Engineer: A tryptophan stands out from a helix at this site on a STAS domain-containing protein from Anaeromyxobacter. The binder is a 70-residue minibinder.

Target: MTGASIVRWQAGDAVVLAVHGAFDGASAWALRLAMEESDAARFVVDLTHAVEAFEFAASILANFAREARRTKRVSFLPGTPDHARLLAGFGLEMIEDEVEIPIAGPRWSAETDLESGATA

Starting binder: SRARRAFRRLLRIIRRIGRRFGISDRAVAEVIKFLEAVFAENDDDDDEDELDRAMDDFLSFVRFRRERRR

Predicted complex (target, then binder):
């Protein structure tokens, strides 16, 4: 039950989806559903807190990003060089540094990981 | 039930495709665990679209793995 978790918040015009735990098929599926439910046009999948990254997860999101490219732009913030190689192998767009995400959030706080809904 | 039998048949097909296309046993096991979770969350046959989508994701994964093997 307590597998990977996804922390969601708004950073400017982008919805940021941060993965904590494994970036695997289950978390990629959850990321896809979260992006499909949102009307936002821009998403950042933040892997800087991910423990592992699996090829199948990247494949799921590559398929989604291609299918949704007319309405959604999905980019990734890799946490390690291995993440970047994996994402590049699937042709996924990466943010090369954090300058594109105006992240104002603090470091982890135990009370913010699941409470906030992104509201304007 | 019929849905469960159909799902087990799908899993056999996934294993066969994995072997034919050189996907490691570990990677296939992850896909199967994921599909089992999707199937378990949709207790009824009403969510066939979710399983179809998951199958498409697996086939896309197989395609990407083949392109990397060259």
């Amino acid at each position: 039950m307590t597998g990977a978790s996804i922390v969601r918040w708004q950073a400017g015009d982008a919805v940021v989806l941060a993965v904590h735990g494994a970036f695997d098929g289950a978390s990629a599926w959850a990321l896809r559903l979260a992006m499909e439910e949102s009307d936002a046009a821009r998403f950042v999948v933040d892997l800087t807190h991910a423990v592992e990254a699996f090829e199948f997860a990247a494949s799921i999101l590559a398929n989604f990003a291609r299918e949704a490219r007319r309405t959604k732009r999905v980019s990734f913030l890799p946490g390690t060089p291995d993440h970047a190689r994996l994402l590049a192998g699937f042709g996924l767009e990466m943010i090369e540094d954090e300058v594109e995400i105006p992240i104002a959030g603090p470091r982890w706080s135990a009370e913010t990981d699941l409470e906030s809904g992104a509201t304007a | 039930s019929r849905a469960r039998r159909a799902f087990r048949r799908l899993l056999r097909i996934i294993r066969r495709i994995g072997r034919r296309f050189g996907i490691s046993d570990r990677a296939v096991a992850e896909v199967i665990k994921f599909l089992e979770a999707v199937f378990a969350e949709n207790d009824d046959d009403d969510d066939e679209d979710e399983l179809d989508r998951a199958m498409d994701d697996f086939l896309s994964f197989v395609r990407f793995r083949r392109e990397r093997r060259r």

Analyst: That is target W29, which, along with target F56, meets the binder's second and third helices. Every structure and binding outcome here is computed, not measured.

Engineer: Is the binder substitution F58Q favourable or unfavourable?

Analyst: Strongly unfavourable, by prediction. Binder F58, in helix 3, only grazes target F56, yet the variant has no reliable pose. The ring may support the binder's own core.

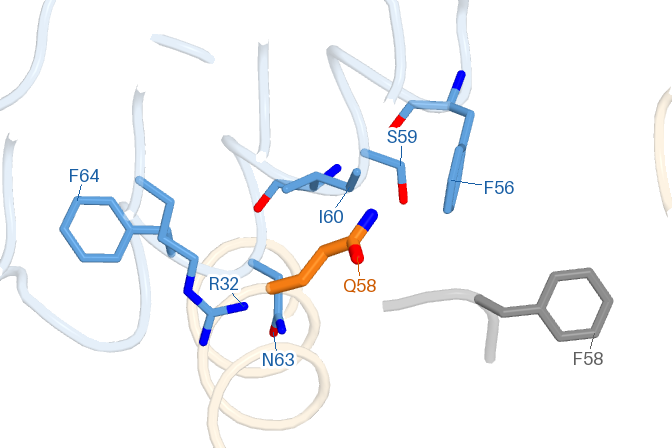
F58Q overlaid on the earlier pose, with the old side chain gray, the new orange, and target residues including F56 and I60 blue. Dashes in these pictures mark polar contacts in a single prediction; the description keeps to bonds found in a majority of the models.

Engineer: Is A27E worth pursuing?

Analyst: Yes, it is predicted to bind better and becomes the running best. In helix 2, alanine makes no lasting contact. Glutamate reaches target F54 and E55 and hydrogen-bonds to the backbone of E55 and F56, apparently outweighing repulsion from E55.

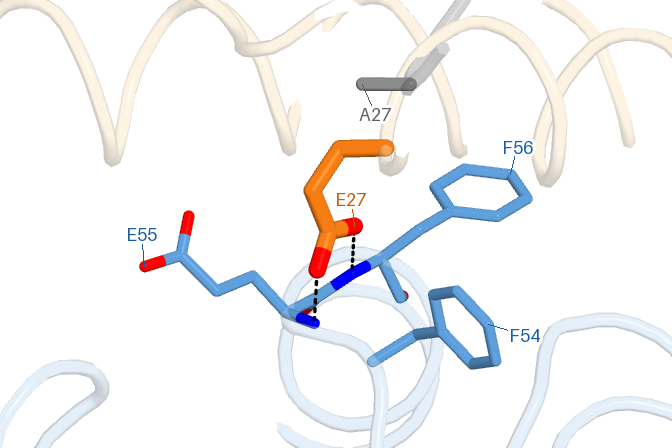
A27E beside target F54, E55 and F56.

Engineer: Is E27K predicted to bind more strongly?

Analyst: No, more weakly. Although its charge complements target E55, lysine only brushes it. The backbone hydrogen bonds disappear and the pose shifts, suggesting that accepting those bonds matters more than pairing charges.

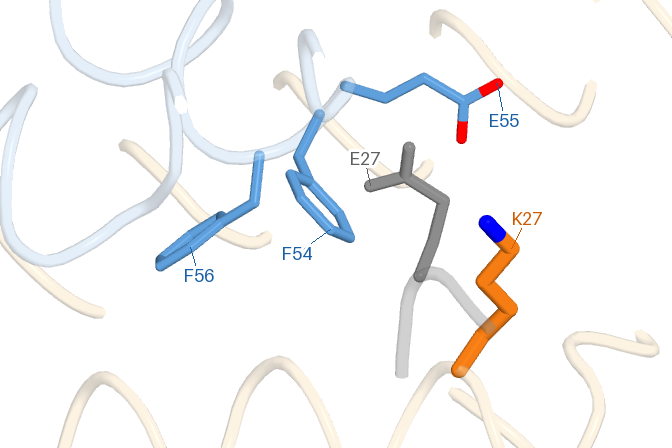
E27K beside target F54, E55 and F56.

Engineer: Is D57W with F61W an upgrade or a downgrade?

Analyst: A large predicted downgrade. In helix 3, binder D57 hydrogen-bonds to target N63, while binder F61 rests against target E55, F56, S59 and F90. Two tryptophans leave no credible pose, perhaps through crowding, though neither can be blamed alone.

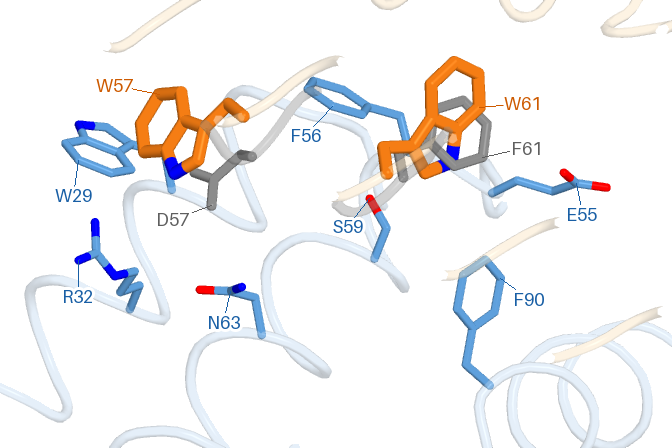
D57W and F61W among target W29, F56, N63 and F90.

Engineer: Is binding gained or reduced with E30V and E50M?

Analyst: Greatly reduced in the model, with no dependable placement. Binder E30 normally hydrogen-bonds to the backbone of target G25, and binder E50 lies against target W29. Valine's side chain cannot make that bond, which may contribute.

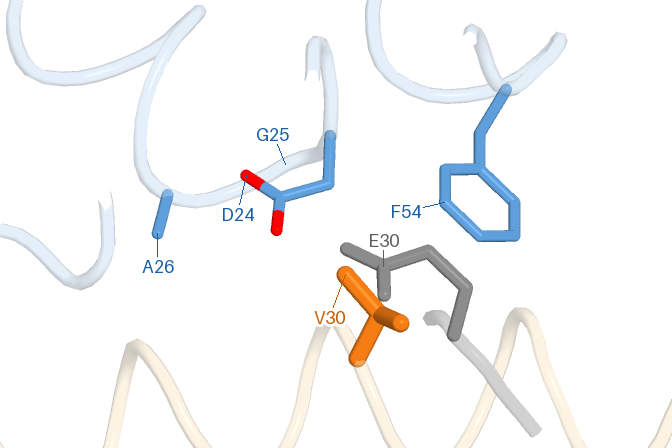
E30V near target D24, G25 and F54.

Engineer: For E50M, A54L and D57S together, is binding stronger or weaker?

Analyst: Weaker, as computed. Binder positions 50 and 54, in helix 3, both lose hold of target W29, and the short serine loses aspartate's hydrogen bond to target N63. Adding hydrophobic side chains near a tryptophan does not guarantee packing.

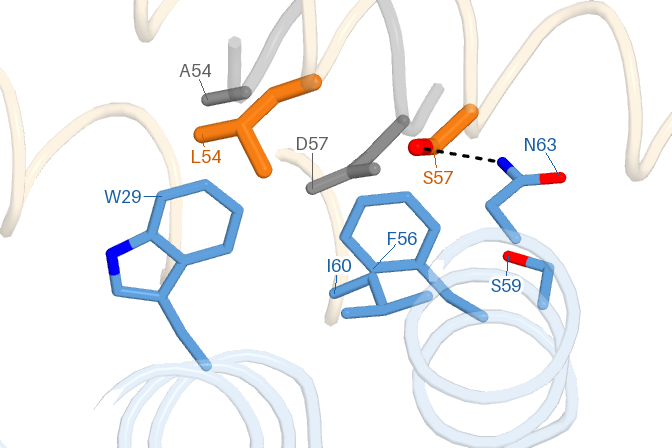
D57S and A54L near target W29, F56 and N63.

Engineer: Is E27V favourable or unfavourable?

Analyst: Unfavourable, the prediction says. Valine keeps none of glutamate's contacts, and neighbouring binder R26 loses its salt bridge to target E52. Like alanine and lysine, valine has no side-chain acceptor for the target backbone, a plausible shared weakness.

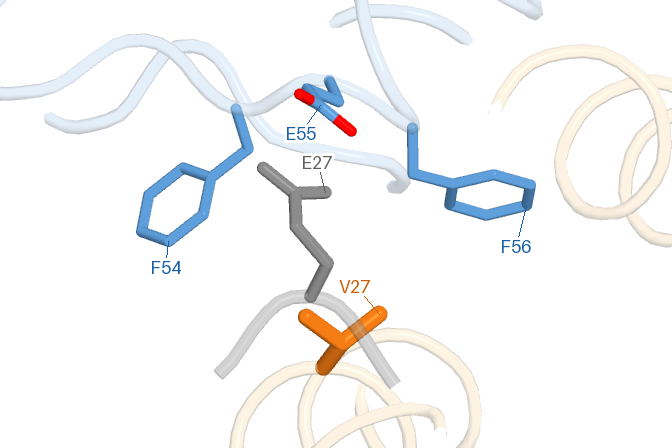
E27V beside target F54, E55 and F56.

Engineer: Is F34A with E50K worth pursuing?

Analyst: No, expected binding is far worse. Binder F34, in helix 2, spans target G25, A26, W29 and F56, whereas alanine reaches neither aromatic ring. The lysine only skims W29. Lost aromatic packing is a likely cause, but this step cannot separate the substitutions.

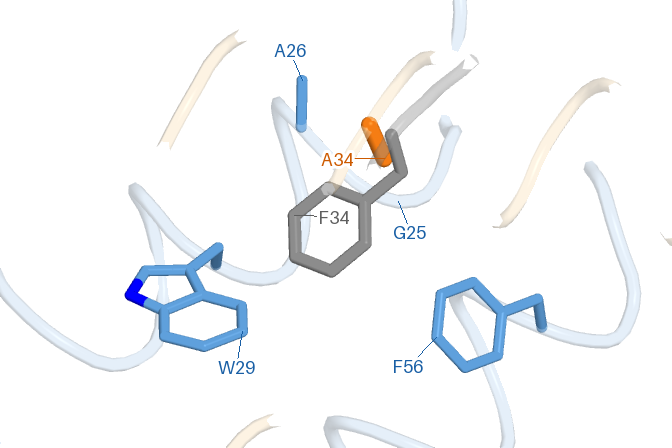
F34A among target G25, A26, W29 and F56.

Engineer: Should R53H bind more strongly?

Analyst: No, it is modelled as weaker. Histidine, in helix 3, still touches target W29 but loses arginine's contact with target R32 and salt bridge to target E67. Binder E27 also loses a backbone hydrogen bond, so the cost may be spread out.

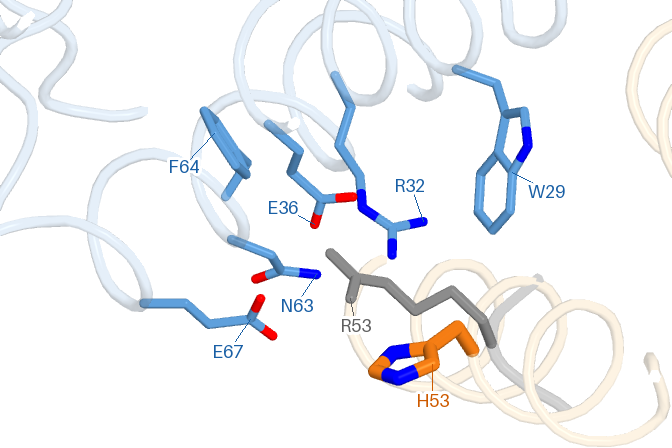
R53H near target W29, R32 and E67.

Engineer: Is A37H with F61Y an upgrade or a downgrade?

Analyst: A large predicted upgrade, and both join the running best. Tyrosine keeps the ring against target E55, F56 and S59 and adds a hydrogen bond to E55. Binder D57 also gains one to target W29. Binder position 37 has no persistent contact either way, so tyrosine offers the more visible explanation, but its share is not isolated.

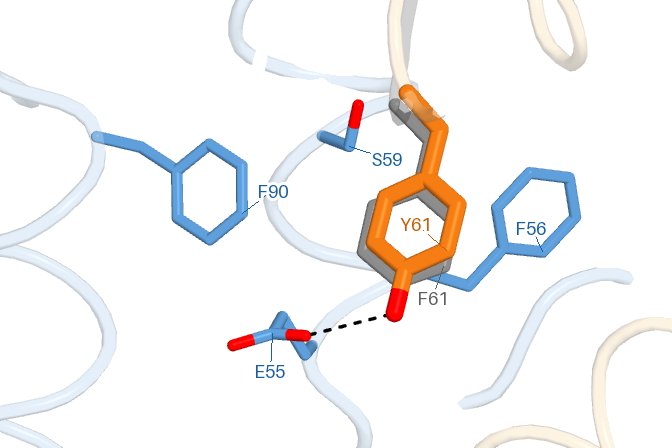
F61Y among target E55, F56, S59 and F90.

Engineer: Is binding gained or reduced with R26A, F58H and Y61E?

Analyst: Sharply reduced by prediction, with no trustworthy pose. The binder gives up an arginine touching target A53 and F54, alters a possible core residue, and replaces the tyrosine bonded to target E55 with a like charge. Any of these could hurt.

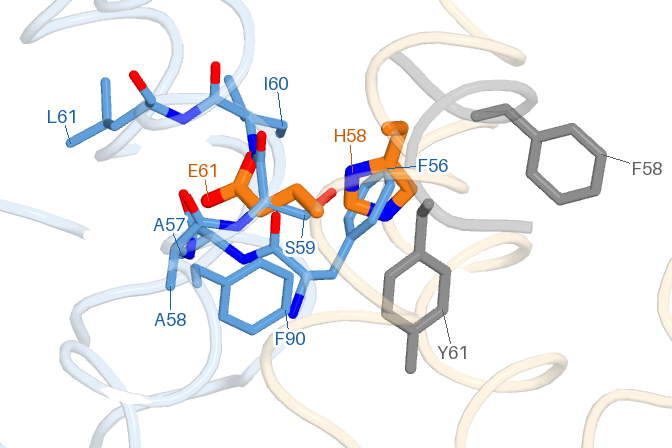
Y61E and F58H overlaid on the earlier pose, near target F56, S59 and F90.

Engineer: With S24P, R53Q and F64M, stronger or weaker?

Analyst: Stronger in the model, so all three carry forward. Methionine, in helix 3, keeps phenylalanine's contact with target F90 and trades G89 for S59 and N63. Glutamine retains target W29 but leaves R32 and E67, while binder D57 gains a salt bridge to target R32 and loses its bond to N63. Relieving repulsion between arginines might help, though histidine also removes it and fares worse. Binder loop position 24 makes no stable contact before or after. The credit remains shared.

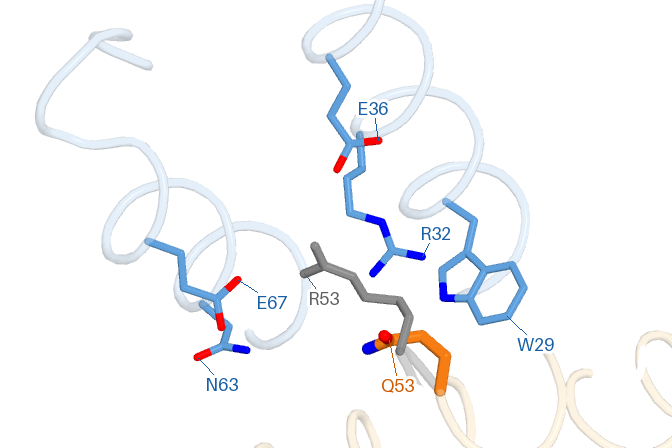
R53Q near target W29, R32 and E67.

Engineer: Is E27L with E30K favourable or unfavourable?

Analyst: Very unfavourable, as computed, and the placement becomes uncertain. These binder glutamates hydrogen-bond to the target backbone at G25, E55 and F56. Neither new side chain can accept such bonds, which probably unmoors helix 2.

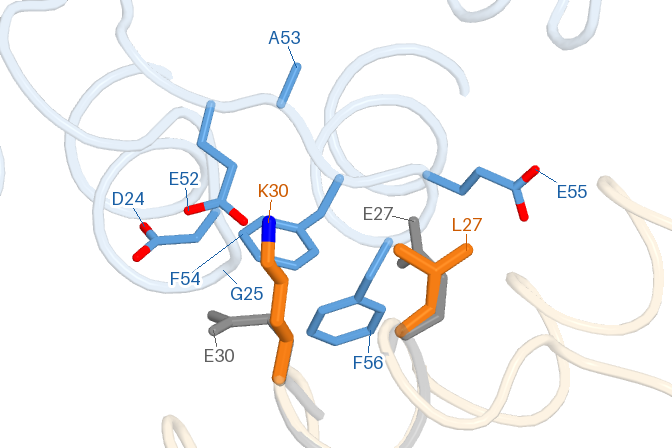
E27L and E30K overlaid on the earlier pose, near target G25, F54, E55 and F56.

Engineer: Is E36H with S60D worth pursuing?

Analyst: Not for binding, which is predicted to stay about level, so neither is kept. Binder position 36 stays off the interface. In helix 3, aspartate turns serine's glancing contact with target N63 into a hydrogen bond, perhaps offset by the cost of shedding water.

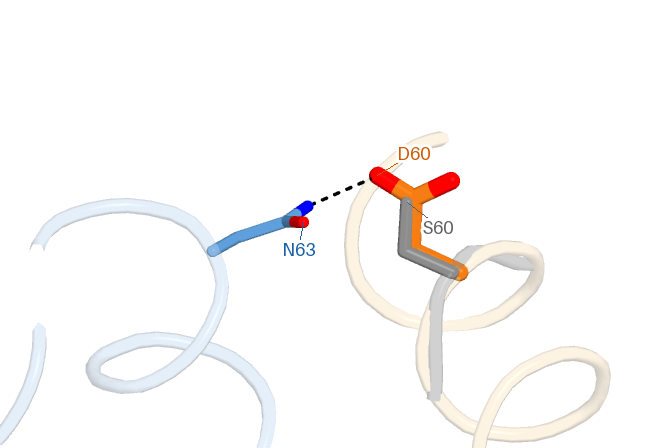
S60D beside target N63.

Engineer: Is K33R predicted to bind more strongly?

Analyst: No, it appears comparable, and the running best stands. Lysine, in helix 2, has no regular target partner, and arginine merely brushes target F54 while preserving the charge.

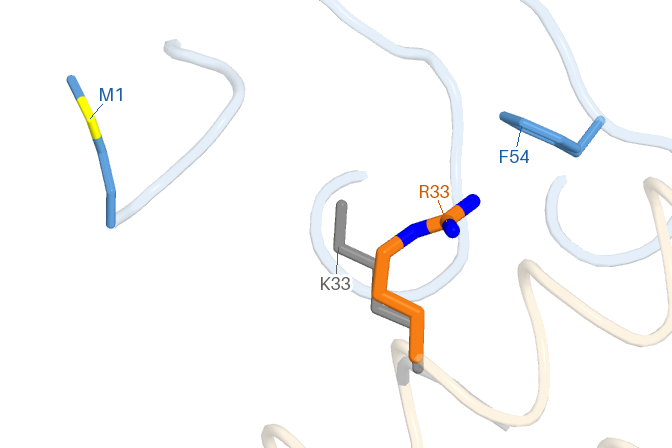
K33R near target M1 and F54.

Engineer: Is E36H alone an upgrade or a downgrade?

Analyst: Neither; it is a predicted sideways move and is not kept. Neither side chain engages the target from this spot on helix 2. That suggests S60D was also near neutral in the earlier pair.

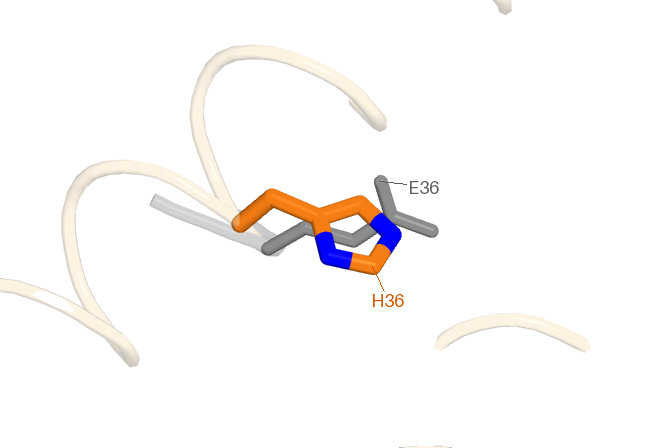
E36H, with no target residue close enough to draw.

Engineer: Which design is best overall?

Analyst: The one carrying S24P, A27E, A37H, R53Q, F61Y and F64M. Its predicted binding is far better than the start's, with a confidently modelled interface.

Final binder: SRARRAFRRLLRIIRRIGRRFGIPDREVAEVIKFLEHVFAENDDDDDEDELDQAMDDFLSYVRMRRERRR

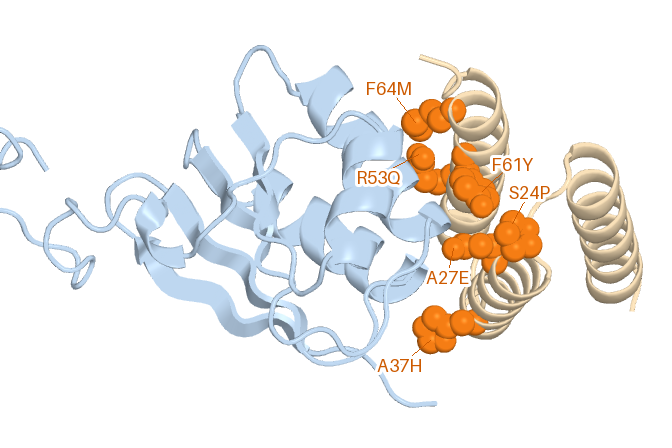
The final complex, with the target pale blue, the binder pale orange, and side chains differing from the start as orange spheres.

Engineer: What does this target want from a binder?

Analyst: On helix 2, the predictions favour glutamates at 27 and 30 to accept hydrogen bonds from the target backbone, with the clearest evidence at 27, and phenylalanine at 34 to bridge target W29 and F56. On helix 3, they favour aspartate at 57 against target W29 and R32, and tyrosine at 61 against target E55, which binder R65 and R68 also pair with. Binder E50, Q53 and A54 line target W29, and binder M64 meets target F90, although several of these preferences rest on combined substitutions.

The predictions argue against lysine or valine at binder position 27, histidine at 53, paired tryptophans at 57 and 61, and polar replacements for binder F58, even though it scarcely meets the target.